The target was GldC, a bacterial gliding motility protein. Its site consisted of β-strands with exposed hydrophobic side chains and backbone groups, bordered by loops.

Target sequence: MKQAEIKLNVTLDEQNIPERIDWSSTDGETSEEMPSKAMFLALWDAQYKNSLRIDLWTKDMPYDEMKRFFYETLQTLGDTFLRASGGDPMADKVIGDLRDYCAHFAEKMEVLEDEK

Starting minibinder, 67 residues: SQLEADMAILILMQAQMANTRVAIAAAEKKAKNSPDYRKRLANLQENLKREEEQYERFRQRVEAKLQ

A model of the two together, with the target as the first chain:
Amino acid sequence: MKQAEIKLNVTLDEQNIPERIDWSSTDGETSEEMPSKAMFLALWDAQYKNSLRIDLWTKDMPYDEMKRFFYETLQTLGDTFLRASGGDPMADKVIGDLRDYCAHFAEKMEVLEDEK
Amino acid sequence: SQLEADMAILILMQAQMANTRVAIAAAEKKAKNSPDYRKRLANLQENLKREEEQYERFRQRVEAKLQ
């Protein structure tokens, strides 16, 4: 049996607003903490059949980076759902619509992807 | 411990609600004269309601473990 751990350390100010988010994973004695300016966490509660969501960002998270983070997250969630769908043809249709919306989001919000 | 992890989750849910309340306050200032900001405010208030419901459900489960 194998185990992996991810640790998230969130530093809050006096008003409970995130100042910093730091993360590390597995082998905690030797792992370095890495900074992040935003996190989206979603866990499916098997008992109550609903989501536990913790979405946070730090005071210094730039808005243009938040737009990119959101855009990339939507695309990746669509990819994940297709892999989990087991070949359901309705999933292909619905995720196709999601990808079309992601393209519209990127255009309207002027999301600039880094391309080389 | 599991109790410490549960308390950390509750604290982070409170931080999430704090972020939402800041957005609500900003939208309230502008909503008086803007239909777009009135829509934004309504959406944020619904979001806060969902976050409060999530927090209360998790808080109740933590309290049940203490008994």

Nothing was measured here: all structures and effects on binding were computed. Below, residues belong to the binder unless marked as the target's.

In helix 1, Ile9 lay against target Ile54, Leu12 against target Val10, Ile54 and Leu56, and Met13 against target Leu52. Gln16 hydrogen-bonded to the backbone of target Arg53 and Asp55. Helix 2 contributed Gln54, Phe58 and Arg61. Each variant was compared with the working design, the best found up to that point.

The first variant, p.Ala42Gly with p.Lys49Arg, left predicted affinity essentially unchanged. Neither helix 2 position held a lasting target contact before or after, and the starting design was retained.

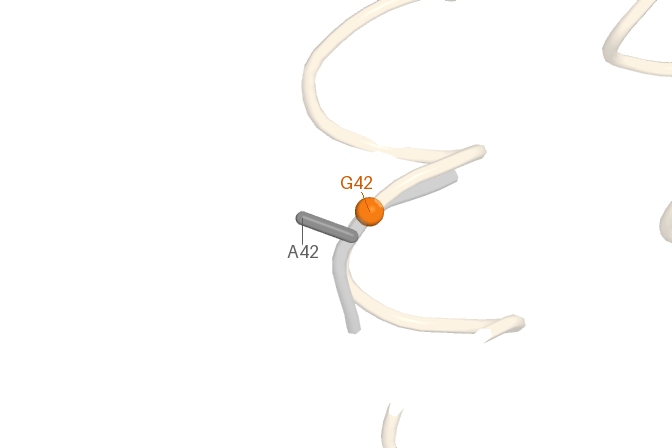
The p.Ala42Gly site, with no target residue near enough to draw; close-ups show old side chains gray, new ones orange and target residues blue. The close-ups each come from a single predicted structure, whose polar contacts are dashed; some don't hold up in repeat predictions, and the text doesn't count them.

The pair p.Gln14Phe and p.Gln54Phe was predicted to impair binding. Phe14 settled against target Asn16, but Phe54 lost glutamine's packing and its hydrogen bond to the target Arg53 backbone. A phenyl ring cannot make that bond, which may have outweighed the new contact.

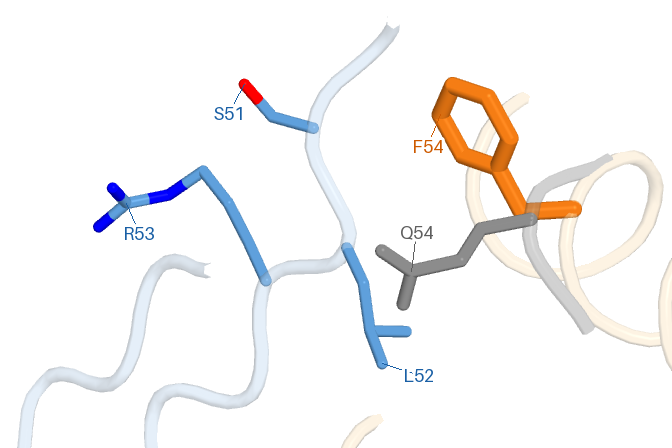
Mutation p.Gln54Phe beside target Ser51, Leu52 and Arg53.

With p.Ile11Leu and p.Phe58Tyr, predicted affinity rose. Leu11 packed against target Leu12, which isoleucine had only grazed, perhaps because leucine branches farther from the backbone. Tyr58 kept the contact with target Leu52. Elsewhere, Asn19 gained a hydrogen bond to the target Trp57 backbone, and Val22 reached target Ile17. Both mutations entered the working design.

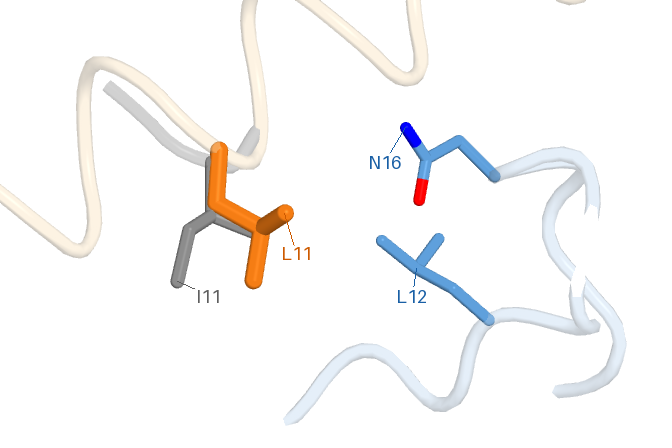
Mutation p.Ile11Leu beside target Leu12 and Asn16.

Combining p.Met13Val, p.Ala15Lys, p.Asn19Arg and p.Arg61Phe was computed to be strongly unfavorable. The binder could not be placed reliably. Long cationic side chains probably suited target Leu12, Pro18 and Trp57 poorly, and phenylalanine could not replace Arg61's salt bridge to target Asp45.

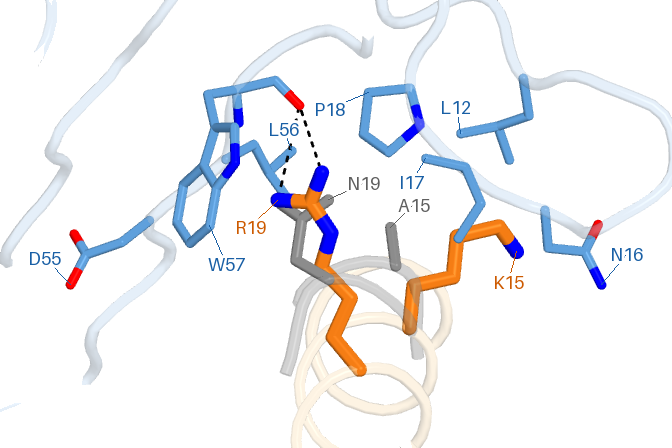
Mutations p.Asn19Arg and p.Ala15Lys with target Leu12, Pro18 and Trp57.

Together, p.Ala15Val and p.Ala18Gln were predicted to destabilize the complex greatly. Val15 touched more of the target, but Gln18 lost alanine's contacts with target Asn16 and Ile17, and Asn19's hydrogen bond disappeared. The small alanines may have let the helix sit close to this loop.

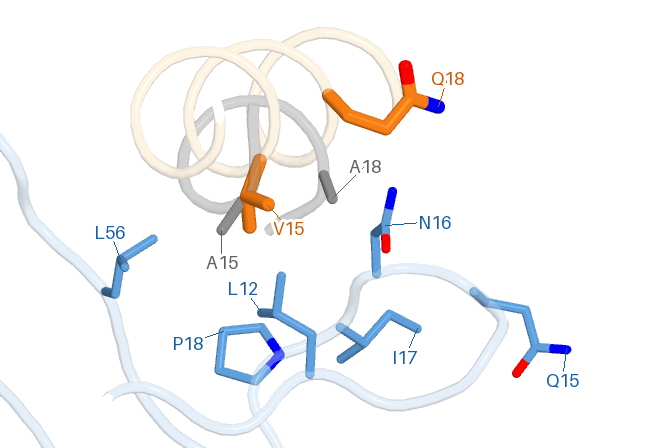
Mutations p.Ala15Val and p.Ala18Gln near target Asn16, Ile17 and Pro18.

The set p.Leu12Asn, p.Gln14Met, p.Arg57Lys and p.Arg61Ala was expected to hurt badly. No dependable arrangement emerged. Likely costs were a polar amide facing hydrophobic target Val10 and Ile54, and removal of the Arg61 salt bridge.

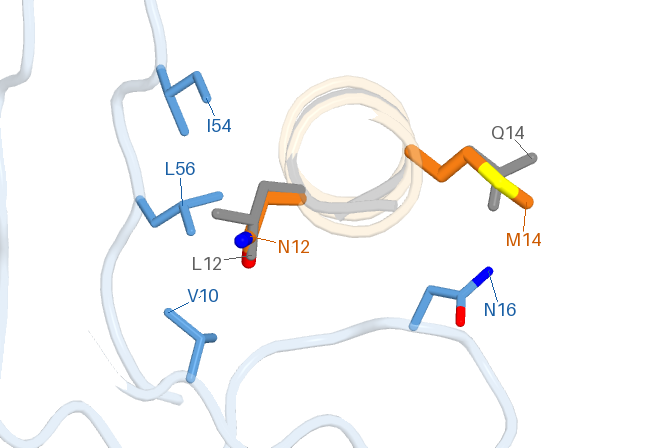
Mutations p.Leu12Asn and p.Gln14Met with target Val10, Asn16 and Ile54.

For p.Leu11Val, p.Leu12Val, p.Gln14Arg and p.Arg61Gln, predicted affinity fell steeply. The binder's position became uncertain. Valine is shorter than leucine and less comfortable in a helix, so both hydrophobic contacts may have suffered.

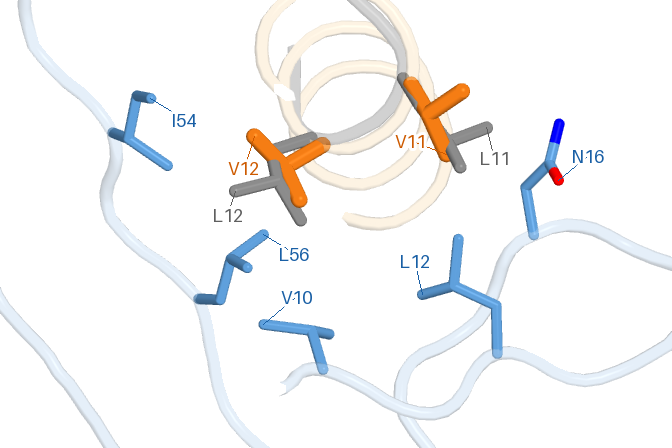
Mutations p.Leu12Val and p.Leu11Val with target Val10, Leu12 and Ile54.

A variant carrying p.Leu12Val, p.Asn19Asp and p.Arg61His was predicted to impair binding severely. Its geometry was unresolved, leaving the cause open. Besides the shortening at position 12, aspartate lacked asparagine's hydrogen-bond donor, and mostly neutral histidine was a poor salt-bridge partner for target Asp45.

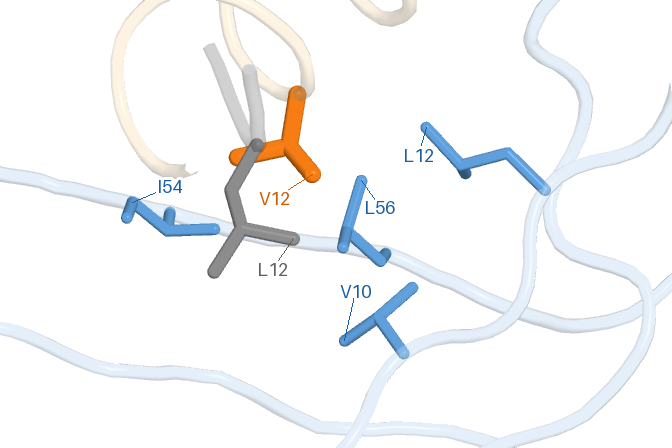
Mutation p.Leu12Val among target Val10, Ile54 and Leu56.

Introducing p.Leu11Glu, p.Leu12Trp, p.Gln14Tyr and p.Ala15Ile was computed to be highly unfavorable. No trustworthy complex resulted. Plausibly, the larger side chains crowded the interface while glutamate put a charge beside target Leu12.

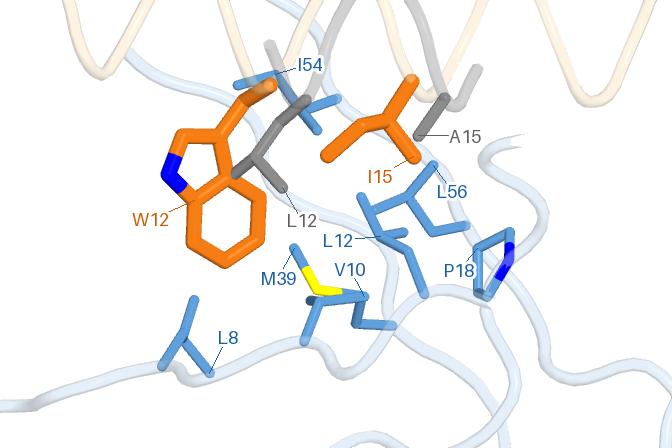
Mutations p.Leu12Trp and p.Ala15Ile with target Val10, Leu12, Pro18 and Ile54.

With p.Leu12Tyr and the reversion p.Tyr58Phe, predicted affinity fell sharply. Tyr12 kept the hydrophobic packing and added hydrogen bonds to the backbone of target Leu8 and Val10, while Phe58 still met target Leu52. However, Asn19's hydrogen bond and Val22's contact vanished. The bulky ring may have shifted the helix, making local gains at a cost farther along.

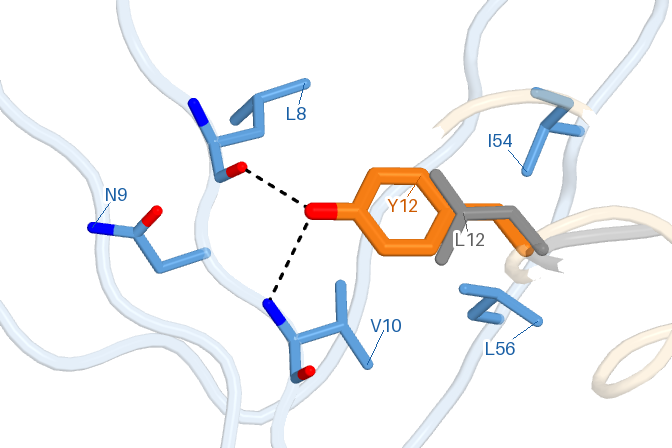
Mutation p.Leu12Tyr beside target Leu8, Val10 and Ile54.

The trio p.Ile9Val, p.Leu12Lys and p.Tyr58Asp was predicted to destabilize the complex severely. The binder had no well-defined placement, probably because charges now faced the nonpolar surface of target Val10, Leu52 and Ile54, where shedding their water would be costly.

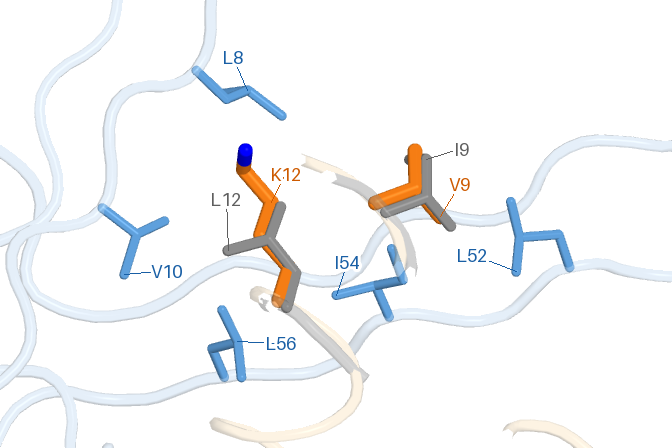
Mutations p.Leu12Lys and p.Ile9Val with target Val10, Leu52 and Ile54.

The combination p.Asn19Gln, p.Ala26Arg, p.Arg50Gly and p.Glu63Ile was predicted to improve binding. Longer by a methylene, Gln19 added packing against target Leu56 and a hydrogen bond to the target Asp55 backbone, although Val22 lost its contact. The other mutated positions had no persistent target partners, but their effects were not separated from that of Gln19. All four were carried forward.

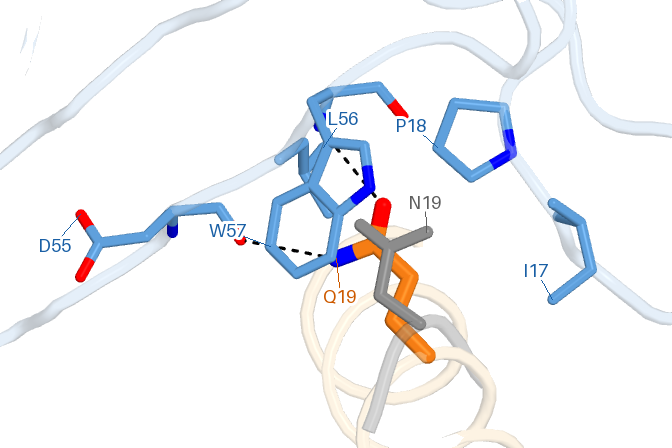
Mutation p.Asn19Gln beside target Asp55, Leu56 and Trp57.

The reversion p.Gln19Asn, with p.Arg40Val and p.Ala42Pro, was computed to be favorable. Asn19 gave up glutamine's extra contacts, while Ala15 gained target Pro18 and Val22 regained target Ile17. Positions 40 and 42 stayed outside the interface. Since opposite swaps at position 19 both accompanied gains, contacts alone did not explain the results. This became the working design.

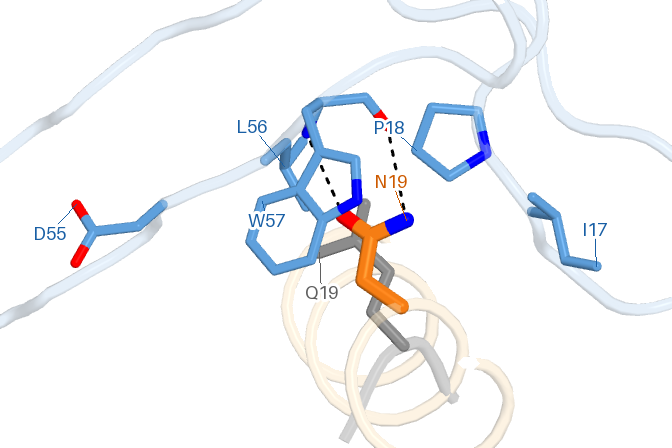
Mutation p.Gln19Asn beside target Ile17, Pro18 and Trp57.

Next, p.Leu12Gly, p.Ala15Leu and p.Gln16Phe were expected to hurt greatly. The complex could not be modelled with confidence. Glycine removed a hydrophobic anchor and phenylalanine could not reproduce Gln16's hydrogen bonds, both plausible causes.

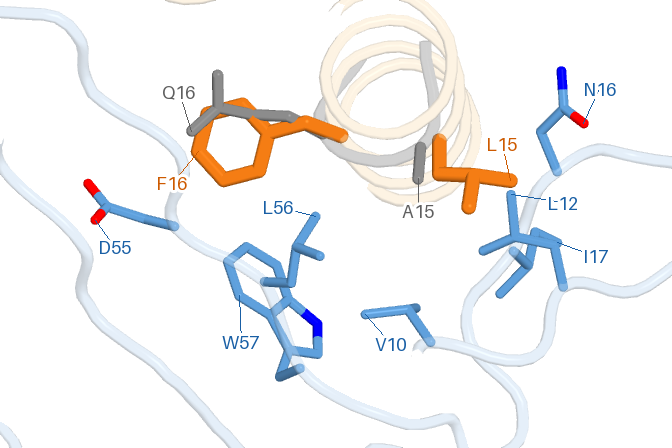
Mutations p.Gln16Phe and p.Ala15Leu, overlaid on the earlier design's pose, near target Leu12, Asp55 and Leu56.

With p.Leu11Ala, p.Asn19Gln, p.Val40Met and p.Glu51Gln, predicted affinity fell by a large margin. Ala11 only brushed target Leu12. Gln19 reached target Leu56, but Ala15 and Val22 lost their loop contacts, suggesting a looser fit along helix 1.

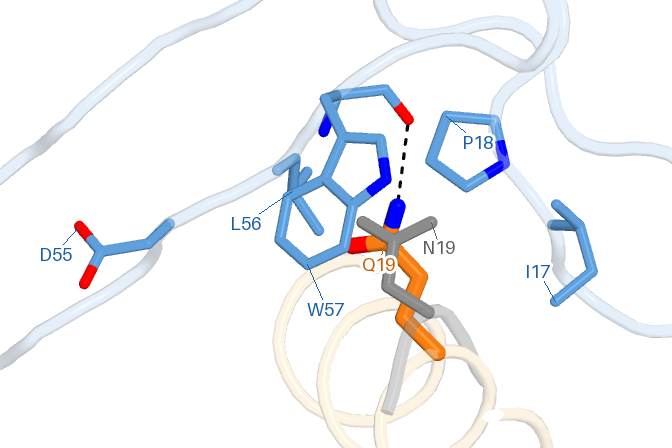
Mutation p.Asn19Gln near target Pro18, Leu56 and Trp57.

A related variant, p.Leu11Ala, p.Gln14Glu, p.Asn19Gln and p.Leu66Ala, was predicted to impair binding. Position 14 remained marginal, while the packing of Leu11 and Val22 was again lost. Gln19's added reach apparently did not compensate.

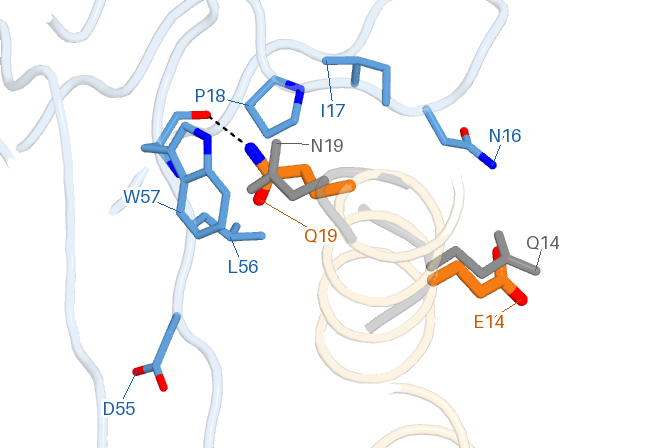
Mutations p.Asn19Gln and p.Gln14Glu near target Asn16, Pro18 and Trp57.

The set p.Ile9Val, p.Leu11Ala, p.Ala15Ile and p.Arg61Met was computed to be very unfavorable. Val9 scarcely reached target Leu52 and Ile54, Ala11 lost target Leu12, and Asn19 parted from target Trp57. Ile15 and Met61 kept their predecessors' partners, though added bulk at position 15 may have lifted the helix.

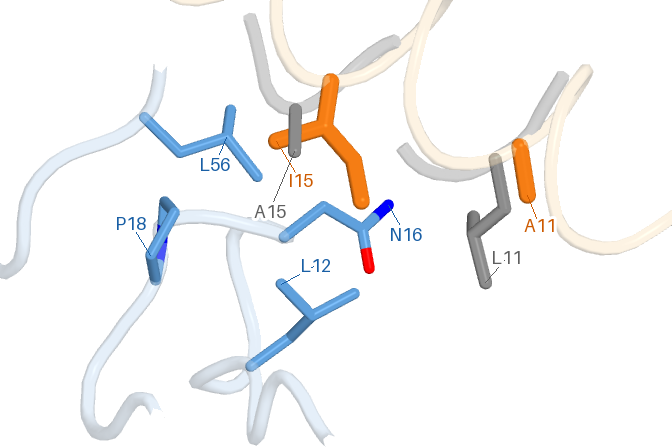
Mutations p.Ala15Ile and p.Leu11Ala beside target Leu12 and Pro18.

Combining p.Leu11Gly, p.Asn19Gln and p.Ala64Glu was predicted to destabilize the complex. Glycine offered target Leu12 no side chain, and Ala15 and Val22 lost their contacts with target Pro18 and Ile17. This again suggested a role for Leu11, although it was never changed alone.

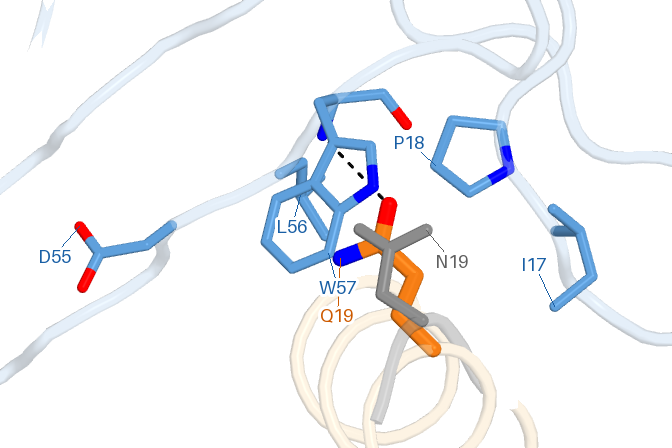
Mutation p.Asn19Gln with target Ile17, Pro18 and Trp57.

The mutations p.Leu11Tyr, p.Gln16Ser, p.Gln54Met and p.Arg61Glu were together expected to hurt. Both glutamines' hydrogen bonds to the target backbone disappeared, presumably because serine was too short and methionine lacked an amide. Tyr11 hardly met target Leu12, and Glu61 put a negative charge near target Asp45.

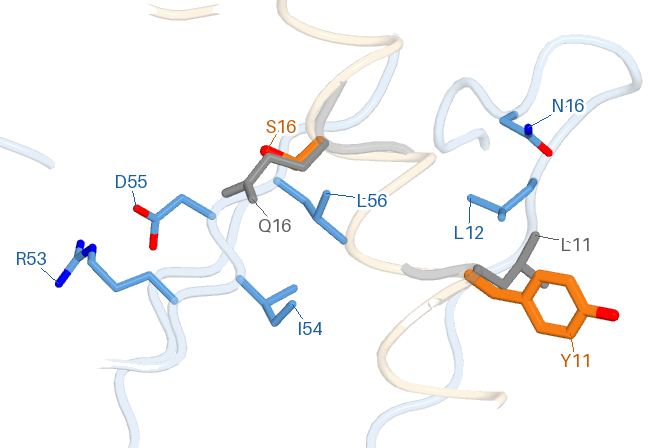
Mutations p.Gln16Ser and p.Leu11Tyr near target Leu12, Arg53 and Asp55.

The best design overall carried p.Ile11Leu, p.Ala26Arg, p.Arg40Val, p.Ala42Pro, p.Arg50Gly, p.Phe58Tyr and p.Glu63Ile. It was predicted to bind far better than the start, through a confidently modelled interface.

Final sequence: SQLEADMAILLLMQAQMANTRVAIARAEKKAKNSPDYRKVLPNLQENLKGEEEQYERYRQRVIAKLQ

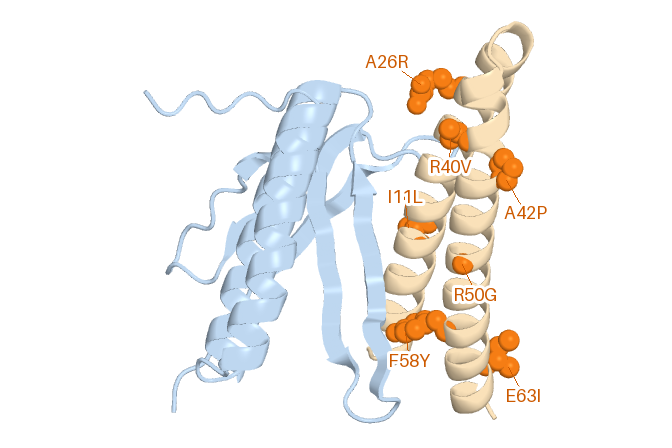
The final complex, with the target pale blue, the binder pale orange and side chains differing from the start as orange spheres.

Overall, the predictions favored an interface carried by helix 1. Medium-sized aliphatic side chains at Ile9, Leu11 and Leu12 covered target Val10, Leu12, Leu52 and Ile54. Small Ala15 and Ala18, followed by Val22, fitted the target loop from Asn16 to Pro18. Amides at positions 16, 19 and 54 hydrogen-bonded to the backbone of target Arg53, Asp55 and Trp57. Arg61 rested against target Tyr48, although neither its salt bridge nor Tyr58's packing persisted in the final model.

Because mutations came in groups, individual lessons remained inferences. The predictions argued against charged, polar, smaller or aromatic replacements for Leu12, trimming Leu11, enlarging Ala15 or Ala18, removing the backbone-binding amides, and placing an acid beside target Asp45.